Editing an antibody Fv against a Rieske domain protein

The starting design was an antibody Fv, modelled with its heavy and light chains spread over the strands and loops of a Rieske 2Fe-2S domain-containing protein from Betaproteobacteria. All structures and outcomes here were computed, so experiments might tell a different story about binding.

Target sequence: MPWKKVCSLNDLEKDQIAEFDVQGVLVAVVRGENQPVVIPPMCPHLEEPLCEGVCDGRTLTCHKHLWQWDLETGNPMGLAQKPLKRYDSKVEGDTLFALIDQEILYDYE

Starting design: VH: EVQLVESGGGLIQPGGSLRLSCAASGLTYSSSRRSWVRQAPGKGLEWVSVIYYRGNTNYADSVKGRFTISRDNSKNTLYLQMNSLRAEDTAVYYCARLVLAIDSWGQGTLVTVSS VL: DIQMTQSPSSLSASVGDRVTITCQASQDIDYYLNWYQQKPGKAPKLLIYDASSLYTGVPSRFSGSGSGTDFTFTISSLQPEDIATYYCQQNEDQSLTFGQGTRLEIK

Computed backbone of the complex, before any changes:
Amino acid sequence: MPWKKVCSLNDLEKDQIAEFDVQGVLVAVVRGENQPVVIPPMCPHLEEPLCEGVCDGRTLTCHKHLWQWDLETGNPMGLAQKPLKRYDSKVEGDTLFALIDQEILYDYE
Amino acid sequence: EVQLVESGGGLIQPGGSLRLSCAASGLTYSSSRRSWVRQAPGKGLEWVSVIYYRGNTNYADSVKGRFTISRDNSKNTLYLQMNSLRAEDTAVYYCARLVLAIDSWGQGTLVTVSS
Amino acid sequence: DIQMTQSPSSLSASVGDRVTITCQASQDIDYYLNWYQQKPGKAPKLLIYDASSLYTGVPSRFSGSGSGTDFTFTISSLQPEDIATYYCQQNEDQSLTFGQGTRLEIK
């Protein structure tokens, strides 16, 4: 099955945005106020790392052009014009898993 | 479509050095690992080295200390610096892109180490 | 490094036969195992990733199964174009080791 171990929850602090290599797919993990969210590592707008952005518990903000998303839904906020794509994820015990059958990518013009 | 083209192979004497290059084209953004895999004539595939998206590396025991993998992202080019070459390094060297598995391979470049 | 051992080293089979190749890892690699096909003079091609997932465009007669240390690759009905050498490869850790290969020939 394509459920892959991403990290231990012990590796995540509140509002931390961290990157993990999962069998050749780089993902970012954001631990906001709810369950951790697993996302592609780059901003939907431009190829800028989301790990250099900020999370305030619920809202993810990209550092470059300040596009924002609701972490729980992926819905764009403020200036953002594209949704935040996400990998399905689950927690079993202390371990975060993500459903990775293929790398999720954005199309940049 | 992603295309990988190796170059830099040739005939070299034991103890010598070569640098292999792998030019990539057709790449869109990808977080994939890049790797070198070799195959001695008539033999199986042998993993040589890998470089992760963020730049950390690993090597097969048979080449540690002698080979160095590197890349130039501005040129979409992967390199393998091979020093202190031995006869057993004779092989076709493939560059590879790994996303969950190696889904893109170059055509290979032959390195022959012989007196 | 994780050692990968394939069996058999070679085999011959007739068109239409079911062919099975096994791969054993020296330690638990979960299901992070890939299968490749290589024809003479060509670069390898990916067939199966994550033990059982069929790569895009690969015929459904190819399949894989297993987890932990023991893995199986199957061709349900051998075709003439399946003459090749088959390799398993683990993707669990930083070393991406291959099995030694299985050469498949048509009788």
């Amino acid at each position: 099955m394509p459920w892959k171990k991403v990290c231990s929850l012990n590796d995540l602090e509140k509002d931390q945005i961290a990157e993990f290599d999962v069998q050749g797919v780089l993902v970012a993990v954001v631990r906001g106020e709810n369950q951790p969210v697993v996302i592609p590592p780059m901003c939907p707008h431009l190829e800028e790392p989301l790990c250099e952005g900020v999370c305030d518990g619920r809202t993810l903000t990209c550092h470059k052009h300040l596009w924002q998303w609701d972490l729980e839904t992926g819905n764009p906020m403020g200036l953002a014009q594209k949704p935040l794509k996400r990998y399905d994820s689950k927690v079993e015990g202390d371990t975060l898993f993500a459903l990775i059958d293929q790398e999720i990518l954005y199309d940049y013009e | 479509e992603v295309q990988l083209v190796e170059s830099g192979g040739g005939l070299i004497q034991p103890g010598g050095s070569l640098r292999l290059s792998c030019a990539a084209s057709g790449l869109t953004y990808s977080s994939s690992r890049r790797s070198w895999v070799r195959q001695a004539p008539g033999k199986g595939l042998e993993w040589v080295s890998v470089i992760y998206y963020r730049g950390n590396t690993n090597y097969a025991d048979s080449v540690k200390g002698r080979f160095t993998i590197s890349r130039d992202n501005s040129k979409n080019t992967l390199y393998l610096q091979m020093n202190s070459l031995r006869a057993e390094d004779t092989a076709v060297y493939y560059c590879a892109r790994l996303v969950l598995a190696i889904d893109s391979w170059g055509q290979g470049t032959l390195v022959t180490v012989s007196s | 490094d994780i050692q990968m051992t394939q069996s058999p080293s070679s085999l011959s089979a007739s068109v239409g036969d079911r062919v099975t190749i096994t791969c054993q890892a020296s330690q638990d690699i979960d299901y992070y195992l890939n299968w490749y096909q290589q024809k003479p003079g060509k670069a390898p091609k990916l067939l199966i990733y994550d033990a059982s997932s069929l790569y895009t465009g690969v015929p459904s007669r190819f399949s894989g199964s297993g987890s932990g240390t023991d893995f199986t690759f199957t061709i349900s009905s051998l075709q003439p174009e399946d003459i090749a050498t088959y390799y398993c490869q683990q993707n669990e850790d930083q070393s991406l080791t291959f099995g030694q290969g299985t050469r498949l020939e048509i009788k």

Residues are numbered sequentially along each chain, and binder residues carry the label heavy or light. In the middle of the site, heavy Leu100 of CDR-H3 lay against the target's Lys4 and Val25, while light Tyr32 and light Asn91 met its Gln23. Salt bridges tied heavy Arg33 to target Asp21, heavy Arg54 to target Glu19, and light Asp50 to target Lys4. On one flank, heavy Tyr29 and Tyr53 covered the area around target Met42. On the other, light Tyr31 reached the target's N-terminus.

Round 1. We began with heavy L100W. The leucine packed against target Lys4 and Val25, and its backbone was hydrogen-bonded to that of target Gln23. The variant scored far below the working design. The model could no longer place the antibody with confidence, so there were no new contacts to read. A plausible explanation was that the indole needed more room than this central spot offered.

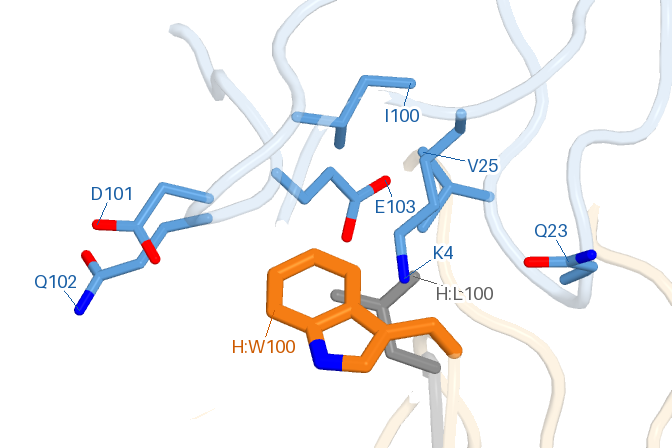
Heavy L100W near target Lys4, Gln23 and Val25, with the old side chain in gray, the new one in orange and the target's residues in blue. In every panel, a dashed line is a polar contact in that particular model; only those that persist from model to model count as bonds in the text.

Round 2. Next came heavy R33H with light Y32T. In CDR-H1, the arginine paired with target Asp21 and leaned on Gln23 and Gly24; in CDR-L1, the tyrosine rested on target Lys4 and Gln23. Together the edits were predicted to destabilize the complex severely. No reliable pose emerged. Histidine is shorter than arginine and mostly neutral, and threonine has no broad ring, so either could have removed support around Gln23.

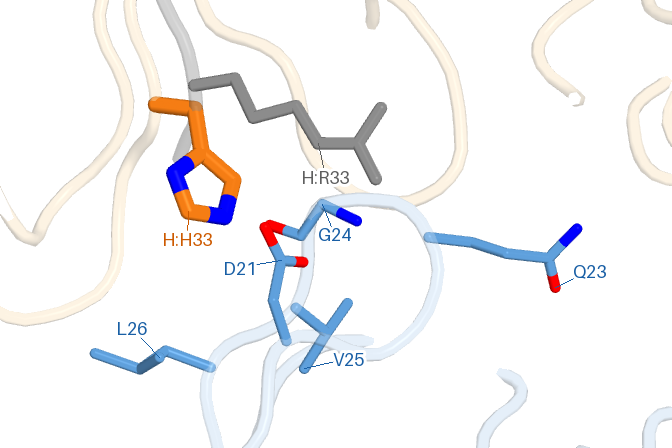
Heavy R33H beside target Asp21, Gln23 and Gly24.

Round 3. This round combined heavy Y29L with light Y32R. Heavy Tyr29, in CDR-H1, lay across target Met42, Glu47 and Leu105, and light Tyr32 still touched Lys4 and Gln23. Against the working design, the pair scored much lower. The binding mode became uncertain. An arginine next to target Lys4 would bring like charges together, although the leucine's share of the loss could not be separated out.

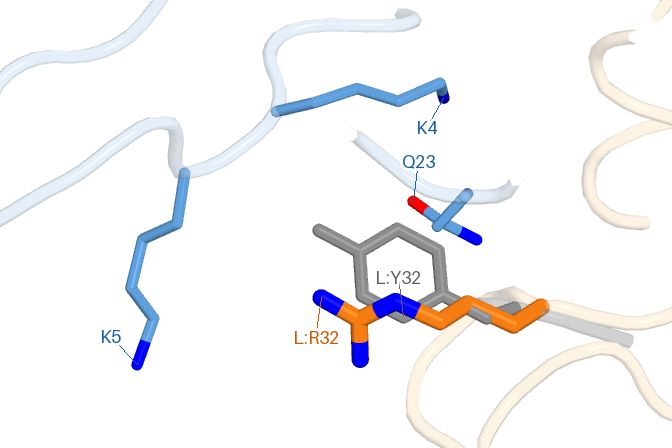
Light Y32R near target Lys4, Lys5 and Gln23.

Round 4. Light N91Y altered a CDR-L3 asparagine that packed on target Gln23 and hydrogen-bonded to its backbone. The model predicted a strongly destabilized complex. It found no convincing placement for the antibody. Because this edit came alone, it suggested that a small polar group suited the spot: tyrosine probably both lost the bond and crowded the loop.

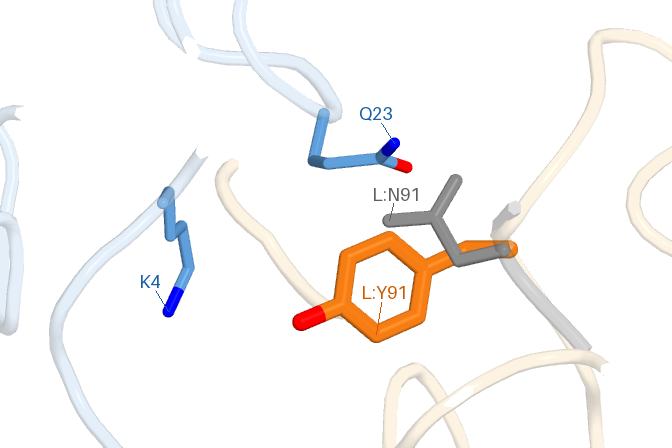
Light N91Y with target Lys4 and Gln23.

Round 5. Here the edits were light Y31H/E92W. Light Tyr31, in CDR-L1, packed on target Met1 and hydrogen-bonded to the backbone of Met1 and Trp3, whereas light Glu92, in CDR-L3, only grazed Gln23. This variant scored well below the working design, by a large margin. Its pose was too uncertain to interpret. The smaller, more polar histidine may have covered the N-terminus poorly, or tryptophan may have been too bulky beside Gln23.

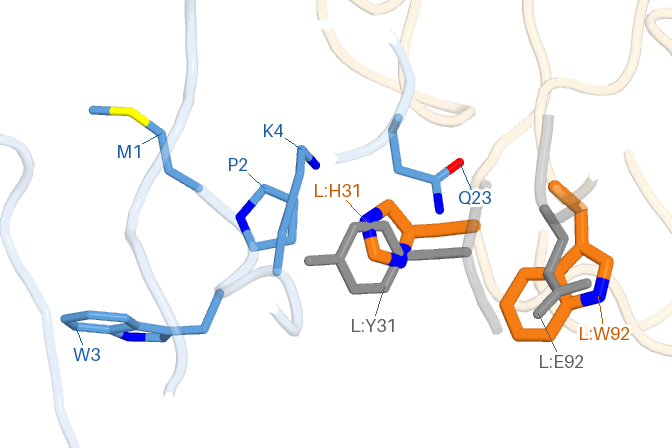
Light Y31H/E92W with target Met1, Pro2, Trp3, Lys4 and Gln23.

Round 6. Heavy Y29E/R54K changed the tyrosine over target Met42, Glu47 and Leu105, along with the CDR-H2 arginine paired with target Glu19. The variant scored about level with the working design, which stayed in place. Heavy Glu29 made no lasting contact and heavy Lys54 merely brushed Glu19, while heavy Arg33 added packing on target Asp21. Apparently neither the ring nor that salt bridge was essential.

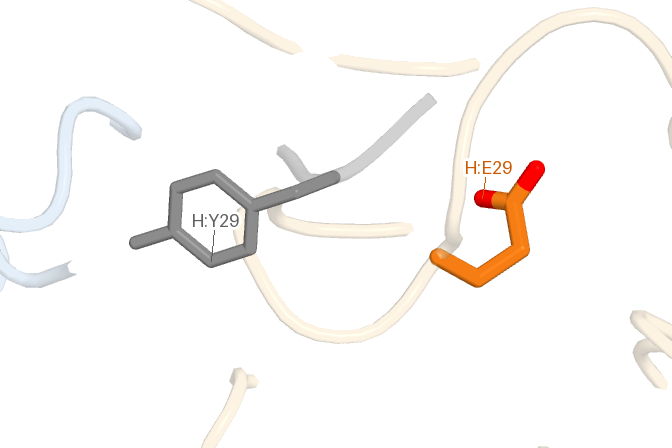
Heavy Y29E, with the old binder laid onto the new pose and no target residue near enough to be drawn.

Round 7. We then came to heavy S31L/L100Q. The CDR-H1 serine was hydrogen-bonded to target Glu103, and the leucine sat against Lys4 and Val25. A large destabilization of the complex was predicted. The model settled on no dependable pose. Glutamine would put a polar amide against the hydrophobic Val25, a likely cost, though the edit at heavy 31 could also have contributed.

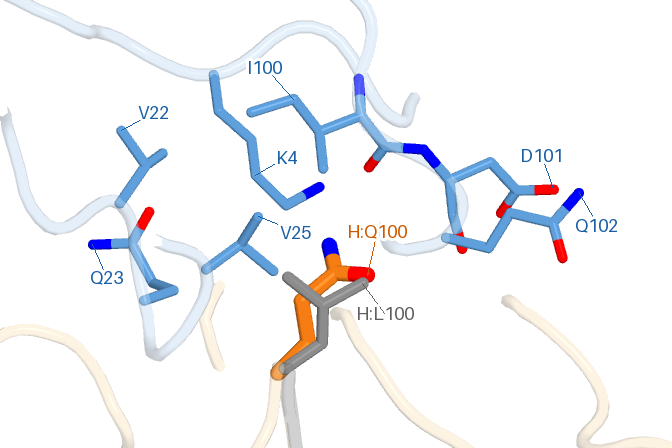
Heavy L100Q, with the variant laid onto the earlier design's pose, near target Lys4, Val22, Gln23 and Val25.

Round 8. Heavy S30H was paired with light D50E. The CDR-H1 serine bonded to target Glu103, and the CDR-L2 aspartate formed the salt bridge with target Lys4. The result scored far beneath the working design. No trustworthy contacts could be assigned. Glutamate kept the charge but added a methylene, perhaps upsetting a closely fitted ion pair; histidine could equally have been too large for the serine's place.

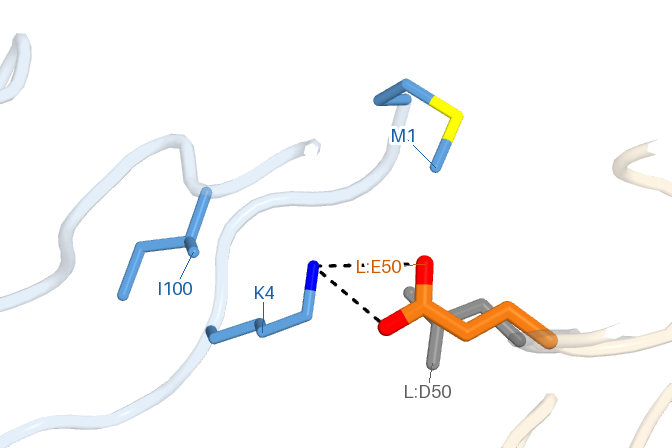
Light D50E near target Met1, Lys4 and Ile100.

Round 9. Heavy L100F returned to the leucine that lay against target Lys4 and Val25. Phenylalanine was predicted to destabilize the complex greatly. The antibody's position was again unresolved. Since the side chain remained nonpolar, the trouble seemed to be shape, with a flat, rigid ring unable to fit where a branched chain had.

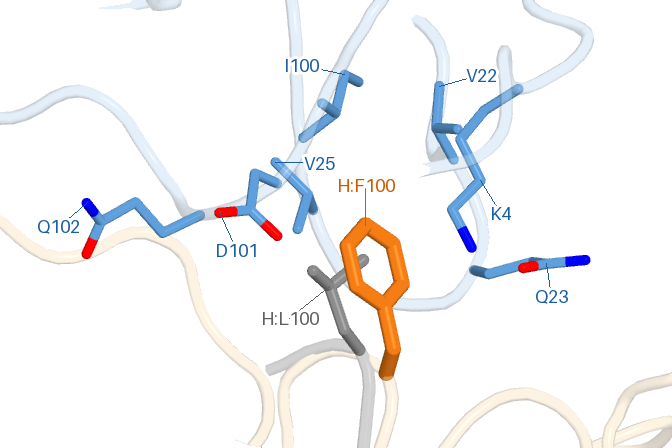
Heavy L100F among target Lys4, Val22, Gln23, Val25 and Ile100.

Round 10. The next pair was heavy Y52N and light E92N. The CDR-H2 tyrosine packed on target Asp21, and the glutamate made glancing contact with target Gln23. The predicted stability of the complex was essentially unchanged, and the working design was retained. Each asparagine only skimmed the same partner as its predecessor. Both positions appeared to tolerate a small polar residue.

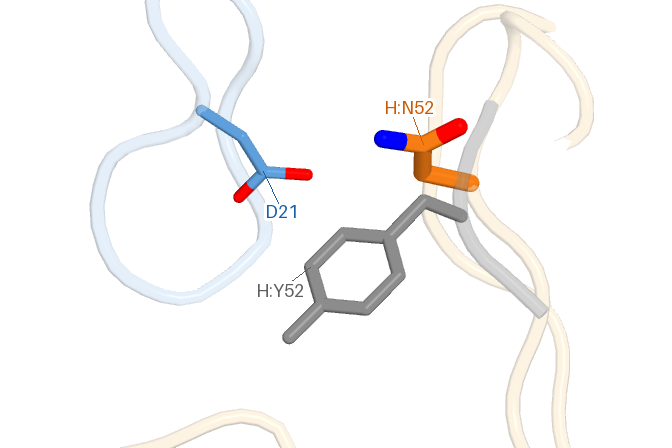
Heavy Y52N beside target Asp21.

Round 11. This time heavy V99N accompanied light Y31F. The CDR-H3 valine lightly touched target Gln23, Gly24, Val25 and Glu103, while the tyrosine packed on Met1 and bonded to the backbone of Met1 and Trp3. The pair scored above the working design and took its place. Heavy Asn99 remained in loose contact, but light Phe31 now packed on target Pro2, Trp3 and Lys4, and light Tyr32 gained a hydrogen bond to the backbone of target Lys5. Losing the hydroxyl may have freed the ring to settle along the N-terminal stretch, though neither edit was tested alone.

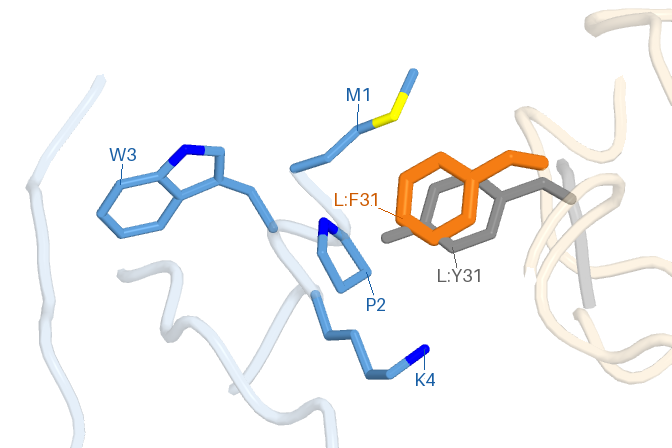
Light Y31F along target Met1, Pro2, Trp3 and Lys4.

Round 12. On that background came heavy L100Y. The leucine now packed on target Val25 and Asp101 and kept its backbone bond to Gln23. Tyrosine at this position scored far below the working design. The model offered no credible arrangement of the complex. With tryptophan, phenylalanine and the glutamine-containing variant, this pointed to a site that needed a side chain both compact and nonpolar.

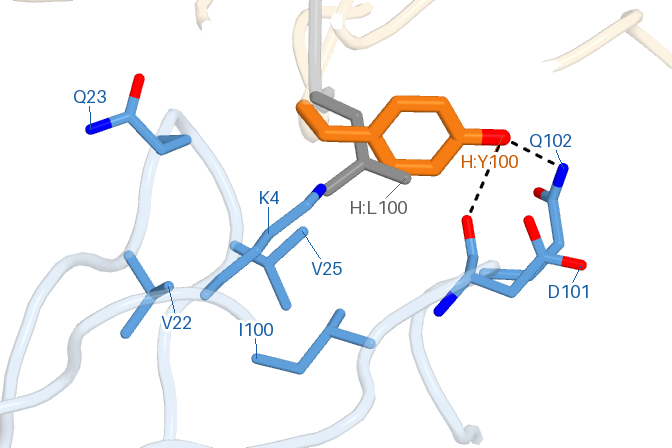
Heavy L100Y near target Gln23, Val25, Ile100 and Asp101.

Round 13. Heavy S31I was combined with light Y49F. By now the serine had no persistent contact with the target, and the tyrosine, a framework residue, hydrogen-bonded to target Asp101, including its backbone. These edits were predicted to stabilize the complex, and both entered the working design. Heavy Ile31 lay just within reach of target Leu26, Pro41, Met42 and Glu103, and light Phe49 only brushed Asp101. Heavy Tyr29 lost packing on target Pro41, and heavy Ser30 lost its bond to Glu103. These contacts did not explain the gain well. Isoleucine may have suited the largely hydrophobic patch, in which case the similar leucine in round 7 was probably not the main problem there.

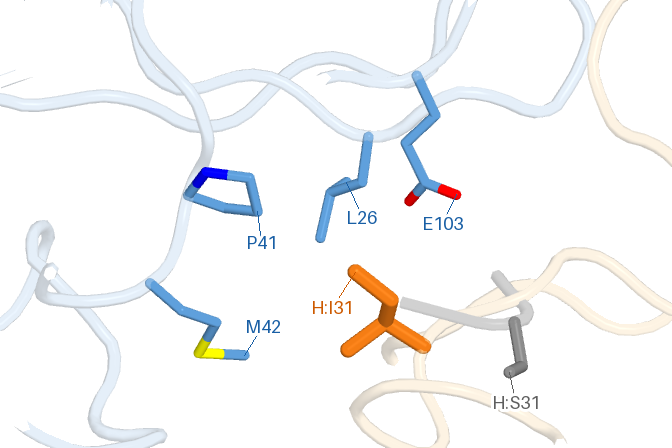
Heavy S31I, with the old binder laid onto the new pose, near target Leu26, Pro41, Met42 and Glu103.

Round 14. Heavy N99P replaced the asparagine that loosely bordered target Gln23, Gly24, Val25 and Glu103. The variant scored above the working design and was carried forward. Heavy Pro99 packed on Glu103, and CDR-H1 picked up contacts: heavy Ser30 bonded to target Glu47, heavy Ile31 packed on Met42, and heavy Ser32 bonded to Glu103. In exchange, heavy Arg33 lost its salt bridge to Asp21, and the backbones of heavy Leu100 and light Asn91 lost their bonds to Gln23. Proline restricts the backbone, so it may have held CDR-H3 in a shape that seated the heavy chain better.

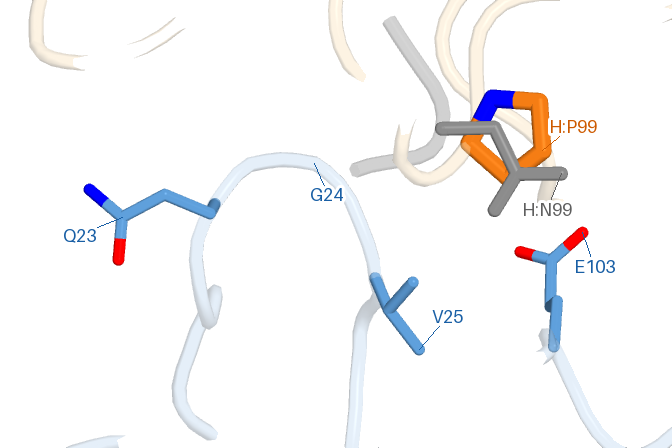
Heavy N99P with target Gln23, Gly24, Val25 and Glu103.

Round 15. Light F31D/Y32G changed both neighboring rings of CDR-L1. The phenylalanine packed on target Pro2 and Lys4; the tyrosine packed on Lys4 and Gln23 and hydrogen-bonded to the latter. Relative to the working design, the complex was predicted to be heavily destabilized. Light Asp31 hardly reached Lys4 and Gln23, and light Gly32 hardly reached Gln23. A negative charge near the lysine apparently could not make up for the lost aromatic surface.

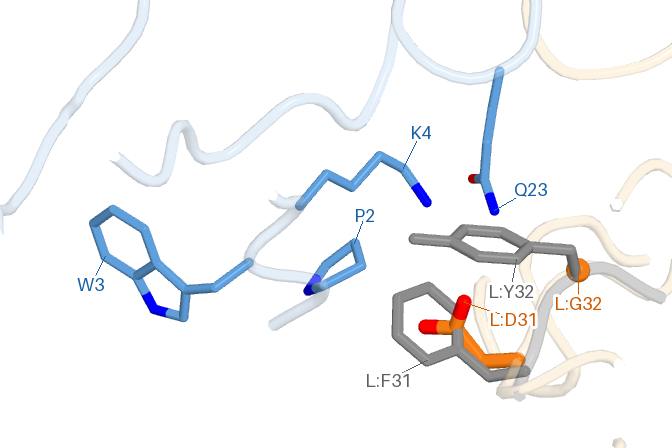
Light F31D/Y32G near target Pro2, Trp3, Lys4 and Gln23.

The best design overall was the one from round 14, which differed from the start by heavy S31I/V99P and light Y31F/Y49F. It scored far above the starting design, and its interface was predicted with confidence.

Final design: VH: EVQLVESGGGLIQPGGSLRLSCAASGLTYSISRRSWVRQAPGKGLEWVSVIYYRGNTNYADSVKGRFTISRDNSKNTLYLQMNSLRAEDTAVYYCARLPLAIDSWGQGTLVTVSS VL: DIQMTQSPSSLSASVGDRVTITCQASQDIDFYLNWYQQKPGKAPKLLIFDASSLYTGVPSRFSGSGSGTDFTFTISSLQPEDIATYYCQQNEDQSLTFGQGTRLEIK

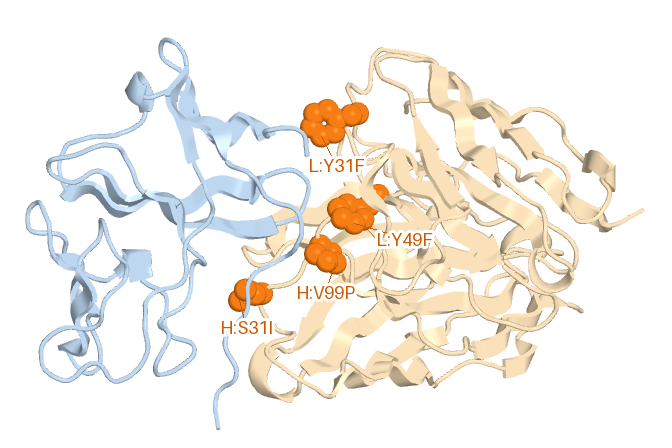
The whole final complex, with the target in pale blue, the binder in pale orange and the side chains that differ from the start as orange spheres.

So what did this target want from a binder? At the center, the predictions favored leucine at heavy 100, packed on target Val25, Ile100 and Asp101, with proline just before it. Around target Gln23 they favored keeping the small amide of light Asn91 and, on less direct evidence, heavy Arg33. Along target Pro2 and Lys4 they favored aromatic rings at light 31 and 32, with light Asp50 supplying the countercharge.

On the other flank, the best model set a hydrophobic heavy Ile31 against target Pro41, Met42 and Leu105, with heavy Tyr53 on Leu26 and Met42. Heavy Ser30 bonded to target Glu47, while heavy Ser32 and Arg97 met Glu103. Heavy 29, 52 and 54 and light 92 accepted some substitutions, and light 49 did not need its hydroxyl. The predictions argued most clearly against aromatic rings at heavy 100 or light 91, and against stripping both rings from light 31 and 32.